# Design review: a minibinder for an MltR family regulator

The target is an MltR family transcriptional regulator from Pseudomonadota.

Target sequence: MSENGQTRETVPFEVPHPHLKEFLEFLPELNKESDRGMVLIATSYLDELLKRVLLSFFREDRASEILVEGFNAPLGSFSTRIVACTALGLINDHERQEADCVRKIRNHFAHNVHVTFEDRNIKDLCSNLKMAAQPYGDIVVSARGLFSTASVGLIMSLTNRPTYVSRKRLKAVEWQR

Starting binder sequence: SVEAFKEAIAIMKEHIEFLWGDFLRVEAAGEGDVEAQKEELRKEYKQMLYDKLKSEGTSDEIIIFILQFFDDPTQ

All structures and binding changes here come from computational prediction of each variant's interface, and none is measured.

## Round 1

The starting binder, as the first template, takes two edits: tryptophan 20 to isoleucine and tyrosine 45 to aspartate. Trp20 lies against target Val11, Phe13, Pro16 and His17, while Tyr45 hydrogen-bonds to target Arg8.

On a quick pass, the pair seems to hurt predicted binding badly. No reliable complex emerges, and the effects of the two edits cannot be separated.

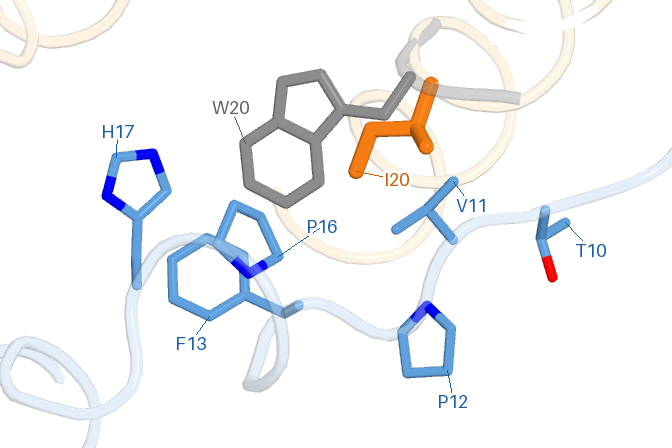
Tryptophan 20 to isoleucine, overlaid on the template's pose, with the old side chain gray, the new one orange and target residues, including Val11, Phe13, Pro16 and His17, blue. Each close-up shows one of several predicted models, with close polar atoms joined by dashes; the description keeps to bonds found in a majority of the models.

## Round 2

The edits are lysine 46 to isoleucine and aspartate 60 to valine. Binder Lys46 rests on target Tyr136, and binder Asp60 touches target Ile139 near the like-charged Asp138.

As a variant of the template, this is predicted to be a far weaker binder. Its placement is uncertain, but any relief of charge repulsion is apparently outweighed, perhaps because both new residues are β-branched and suit helices less well.

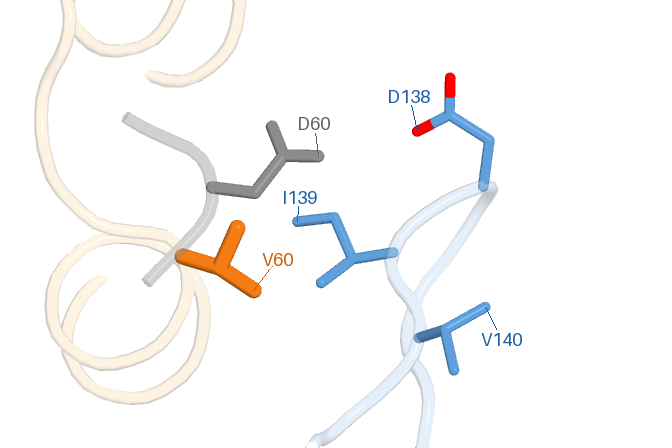
Aspartate 60 to valine, beside target Asp138, Ile139 and Val140.

## Round 3

This round changes phenylalanine 5 to proline and tyrosine 50 to tryptophan. Binder Phe5 meets target Leu27, Pro28 and Asn31. Binder Tyr50 lies along target Tyr136, Gly137 and Ile139 and hydrogen-bonds to Asp138 in the same loop.

Built from the template, the variant is expected to be much the weaker binder. It has no dependable pose. Proline may disturb the first helix, and tryptophan lacks tyrosine's hydroxyl, so either could contribute.

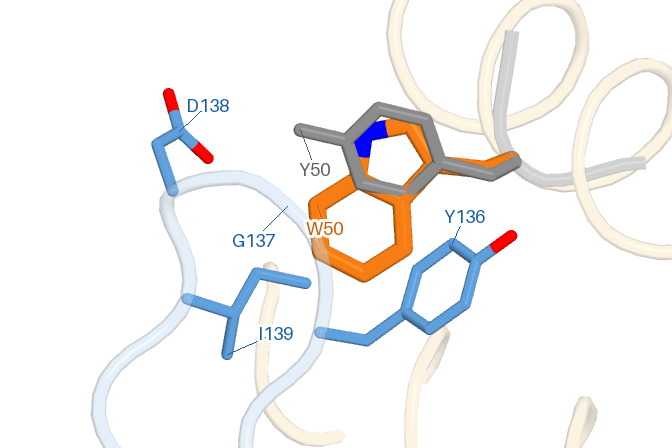
Tyrosine 50 to tryptophan, overlaid on the template's pose beside target Tyr136 through Ile139.

## Round 4

The single edit is phenylalanine 18 to tyrosine, on the binder's first helix, where the ring contacts target Arg8 and Thr10.

The edit appears to impair modelled binding severely, leaving no trustworthy complex. The original contacts do not explain why an added hydroxyl costs so much.

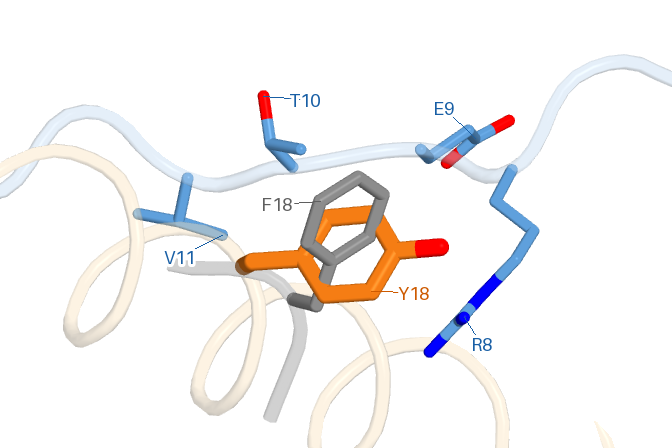
Phenylalanine 18 to tyrosine, overlaid on the template's pose near target Arg8 through Val11.

## Round 5

In the binder's third helix, the edit is leucine 67 to glutamate. Leu67 sits against target Tyr136.

At first look, glutamate seems to hurt predicted binding greatly. The binder cannot be placed with confidence, plausibly because a charged group replaces a fitted nonpolar contact with the ring.

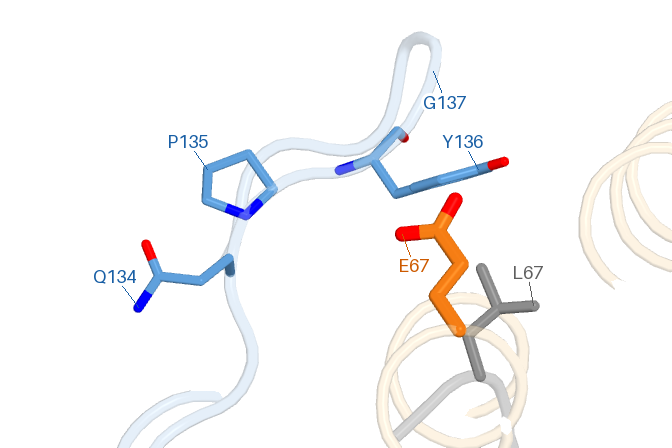
Leucine 67 to glutamate, overlaid on the template's pose near target Gln134 through Gly137.

## Round 6

The same contact with target Tyr136 is edited again, with leucine 67 to tryptophan.

This variant is computed to be a far weaker binder than the template, again without a settled pose. Since glutamate and tryptophan both fail, the site probably needs moderate size as well as nonpolar character.

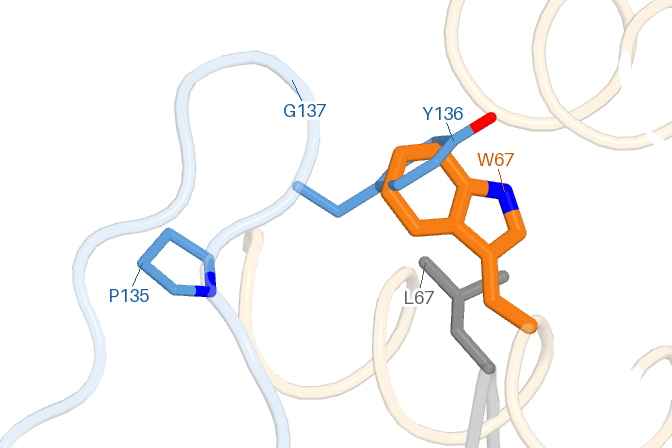
Leucine 67 to tryptophan, overlaid on the template's pose near target Pro135, Tyr136 and Gly137.

## Round 7

The edits are glutamate 17 to valine and isoleucine 64 to valine. Binder Glu17 lies along target Val11, Pro12 and Phe13, hydrogen-bonding to the backbone of Val11 and Phe13 despite the nearby charge of target Glu14. Binder Ile64 touches target Ile139 and Val141.

Set against the template, the variant is the weaker predicted binder. Val17 holds no steady contact, and Val64 meets target Ala133 and Ile139. The pose shifts, separating binder Phe5, Ile9 and Ile16 from target Asn31, Pro28 and Phe13, respectively. Losing Glu17's hydrogen bonds is a plausible cause, though neither edit is isolated.

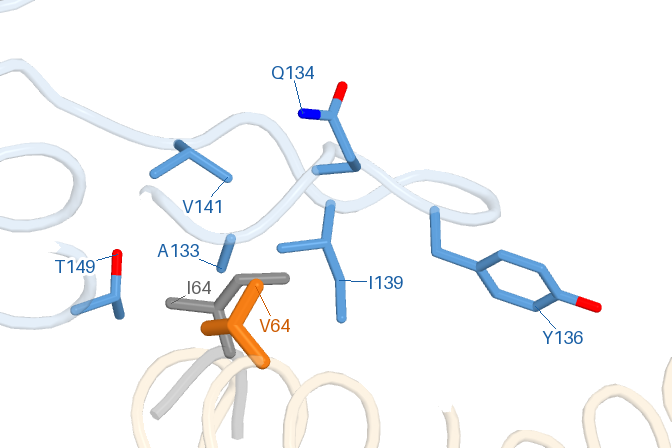
Isoleucine 64 to valine, among target residues including Ala133, Ile139 and Val141.

## Round 8

This round pairs phenylalanine 18 to glutamine with tyrosine 45 to proline. Both original residues contact target Arg8, and Phe18 also touches target Thr10.

The pair appears to impair computed binding heavily, and the complex is unresolved. Losing both rings near target Arg8 could be responsible, as could a proline within the binder's second helix.

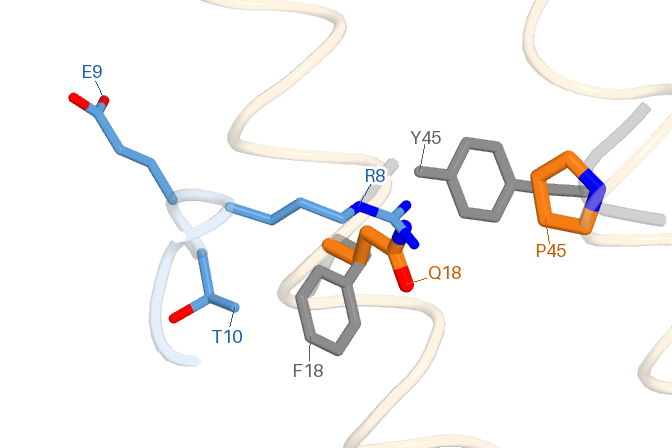
Phenylalanine 18 to glutamine and tyrosine 45 to proline, overlaid on the template's pose near target Arg8, Glu9 and Thr10.

## Round 9

The edit is lysine 13 to tyrosine. Binder Lys13 leans on target Phe13 and Leu24 and forms a salt bridge with target Glu14.

In brief, tyrosine seems to hurt predicted binding sharply. No credible pose results. A rigid, neutral ring gives up the salt bridge and may fit poorly where a flexible chain lay.

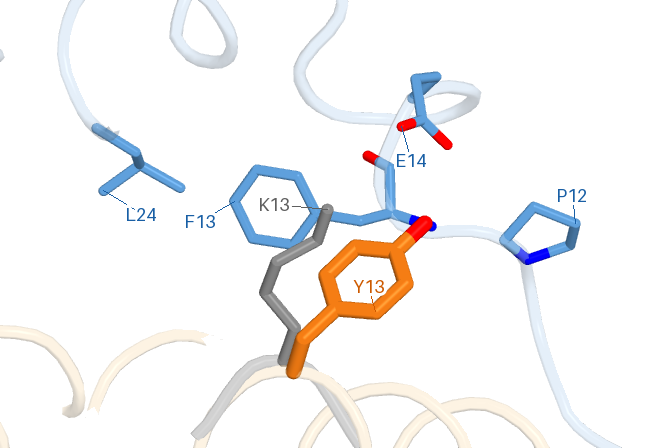
Lysine 13 to tyrosine, overlaid on the template's pose near target Phe13, Glu14 and Leu24.

## Round 10

The edits are phenylalanine 18 to glutamate and tyrosine 50 to lysine. Binder Phe18 contacts target Arg8 and Thr10, while binder Tyr50 engages the target loop around Asp138.

Relative to the template, this is modelled as a far weaker binder, with no reliable placement. Each new charge complements a nearby target residue, but that apparently cannot replace what one or both rings provide.

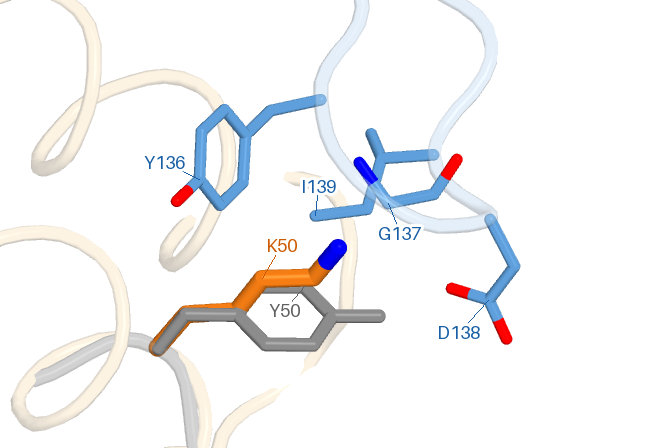
Tyrosine 50 to lysine, overlaid on the template's pose beside target Tyr136 through Ile139.

## Round 11

With the starting binder still the template, the edit is glutamine 68 to phenylalanine. Gln68 touches Thr149 and Val152 on a target helix.

Of the two designs, the variant is predicted to be much the stronger binder, and it becomes the template. Phe68 contacts target Ala132, Ala133, Thr149 and Gly153. These small residues probably leave a hollow that a nonpolar ring fills better than an amide.

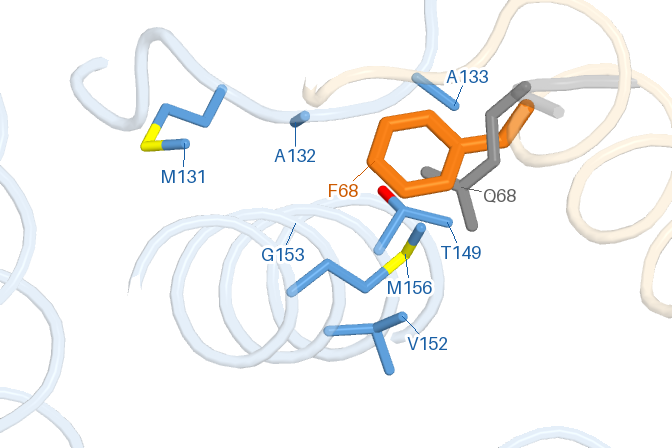
Glutamine 68 to phenylalanine, among target residues including Ala132, Ala133, Thr149 and Gly153.

## Round 12

Tyrosine 50 to tryptophan now comes alone. Binder Tyr50 lines the target loop and hydrogen-bonds to both the backbone and side chain of its Asp138.

The edit appears to impair predicted binding and is dropped. Trp50 still touches target Tyr136, Gly137 and Ile139, but the hydrogen bonds vanish, and binder Gln47 no longer rests against target Tyr136. The tyrosine hydroxyl therefore seems to matter.

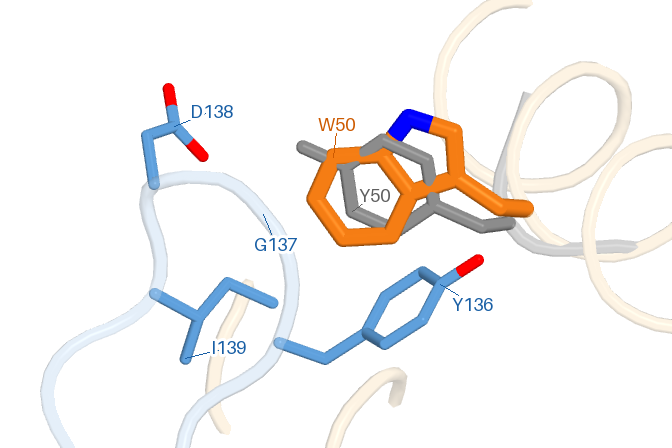
Tyrosine 50 to tryptophan, beside target Tyr136, Gly137, Asp138 and Ile139.

## Round 13

The edits are tryptophan 20 to serine and proline 73 to leucine. In this template, Trp20 touches target Val11 and Pro16, and Pro73 touches target Met156.

On a quick pass, the pair seems to help predicted binding, and both edits join the template. Ser20 keeps only target Val11, Leu73 reaches target Phe13, His17 and Leu20, and binder Met12 loses target Leu24. The new leucine contacts may outweigh the losses, but neither edit is tested alone.

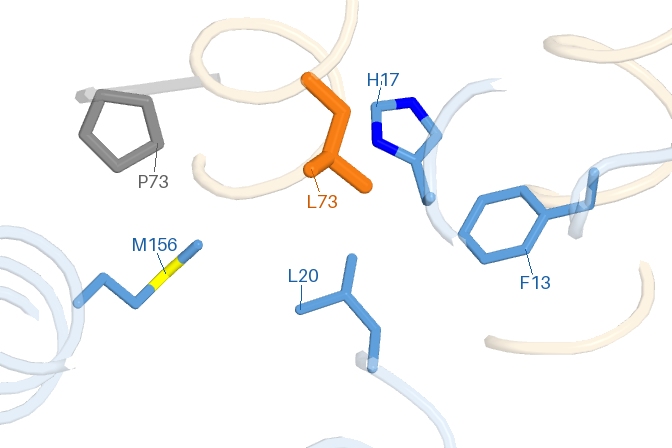
Proline 73 to leucine, with the old binder overlaid on the new pose, near target Phe13, His17, Leu20 and Met156.

## Round 14

The edit is glutamine 47 to lysine, on the binder's second helix. Gln47 rests against target Tyr136 and hydrogen-bonds to it.

The variant is expected to bind about as well as the template, which stays unchanged. Lys47 only grazes target Tyr136, suggesting that the glutamine's hydrogen bond contributes little.

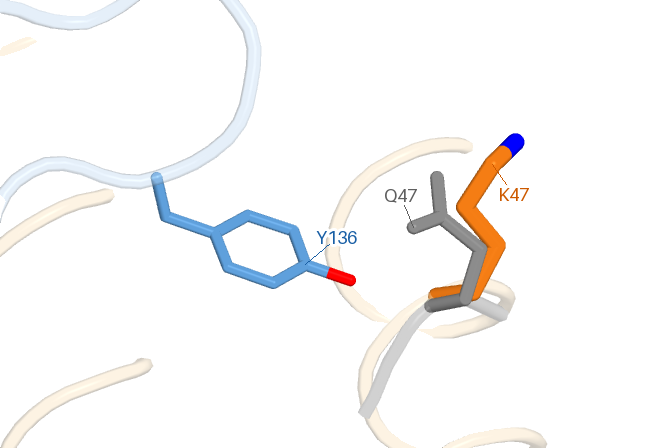
Glutamine 47 to lysine, beside target Tyr136.

## Round 15

The edit is aspartate 60 to asparagine. Binder Asp60 contacts target Ile139 and sits near the negative charge of target Asp138.

Built from the template, the variant is predicted to be neither clearly stronger nor weaker, and it is not kept. Asn60 retains the Ile139 contact without the charge, so the repulsion is probably minor.

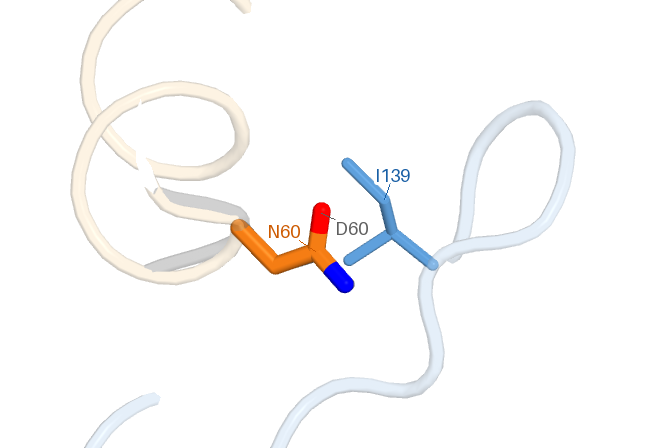
Aspartate 60 to asparagine, beside target Ile139.

## Round 16

The edits are phenylalanine 69 to leucine and aspartate 72 to lysine. Binder Phe69 contacts target Phe23, Leu27, Val152 and Met156, and binder Asp72 also touches that methionine.

The pair appears to improve modelled binding and is carried forward. Leu69 keeps only target Leu27, which binder Phe5 loses, and Lys72 stays against target Met156. These contacts do not explain the gain, and neither edit can be credited alone.

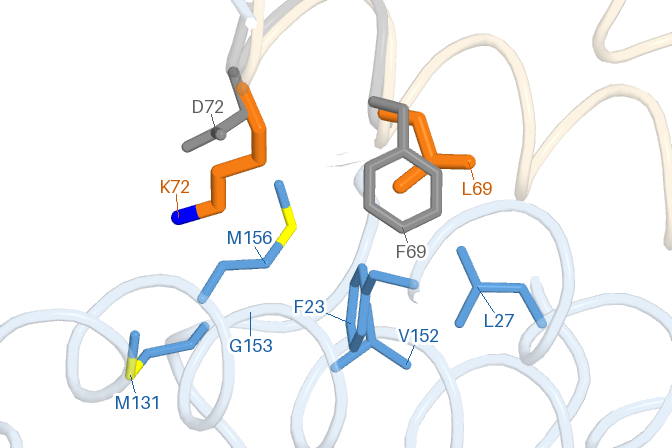
Phenylalanine 69 to leucine and aspartate 72 to lysine, near target Phe23, Leu27, Val152 and Met156.

## What the target wants

The best design is the round 16 variant, which carries Ser20, Phe68, Leu69, Lys72 and Leu73. It has a confidently modelled interface and is predicted to bind far better than the start.

Final sequence: SVEAFKEAIAIMKEHIEFLSGDFLRVEAAGEGDVEAQKEELRKEYKQMLYDKLKSEGTSDEIIIFILFLFDKLTQ

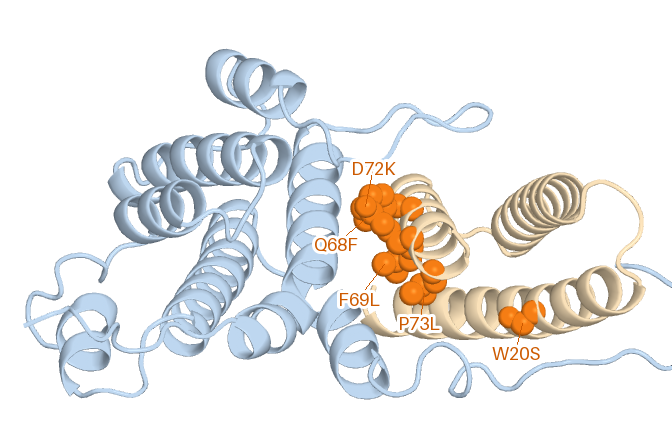
The final complex, with the target pale blue, the binder pale orange and side chains that differ from the start as orange spheres.

The predictions most clearly favor phenylalanine at binder position 68, between target Ala132, Ala133, Thr149 and Gly153. Along the target loop from Tyr136 to Ile139, they favor a hydrogen-bonding Tyr50 and a medium-sized, nonpolar Leu67 on the binder. Against the target's N-terminal stretch, they favor keeping binder Lys13, Phe18 and probably the hydrogen-bonding Glu17. Binder Ser20 with Leu73, and Leu69 with Lys72, are supported only as pairs, while positions 47 and 60 tolerate lysine and asparagine, respectively.

The predictions argue against tyrosine at binder positions 13 or 18, tryptophan at 50, and glutamate or tryptophan at 67. Prolines at helical positions 5 and 45 also look risky, though each is tried only alongside another edit.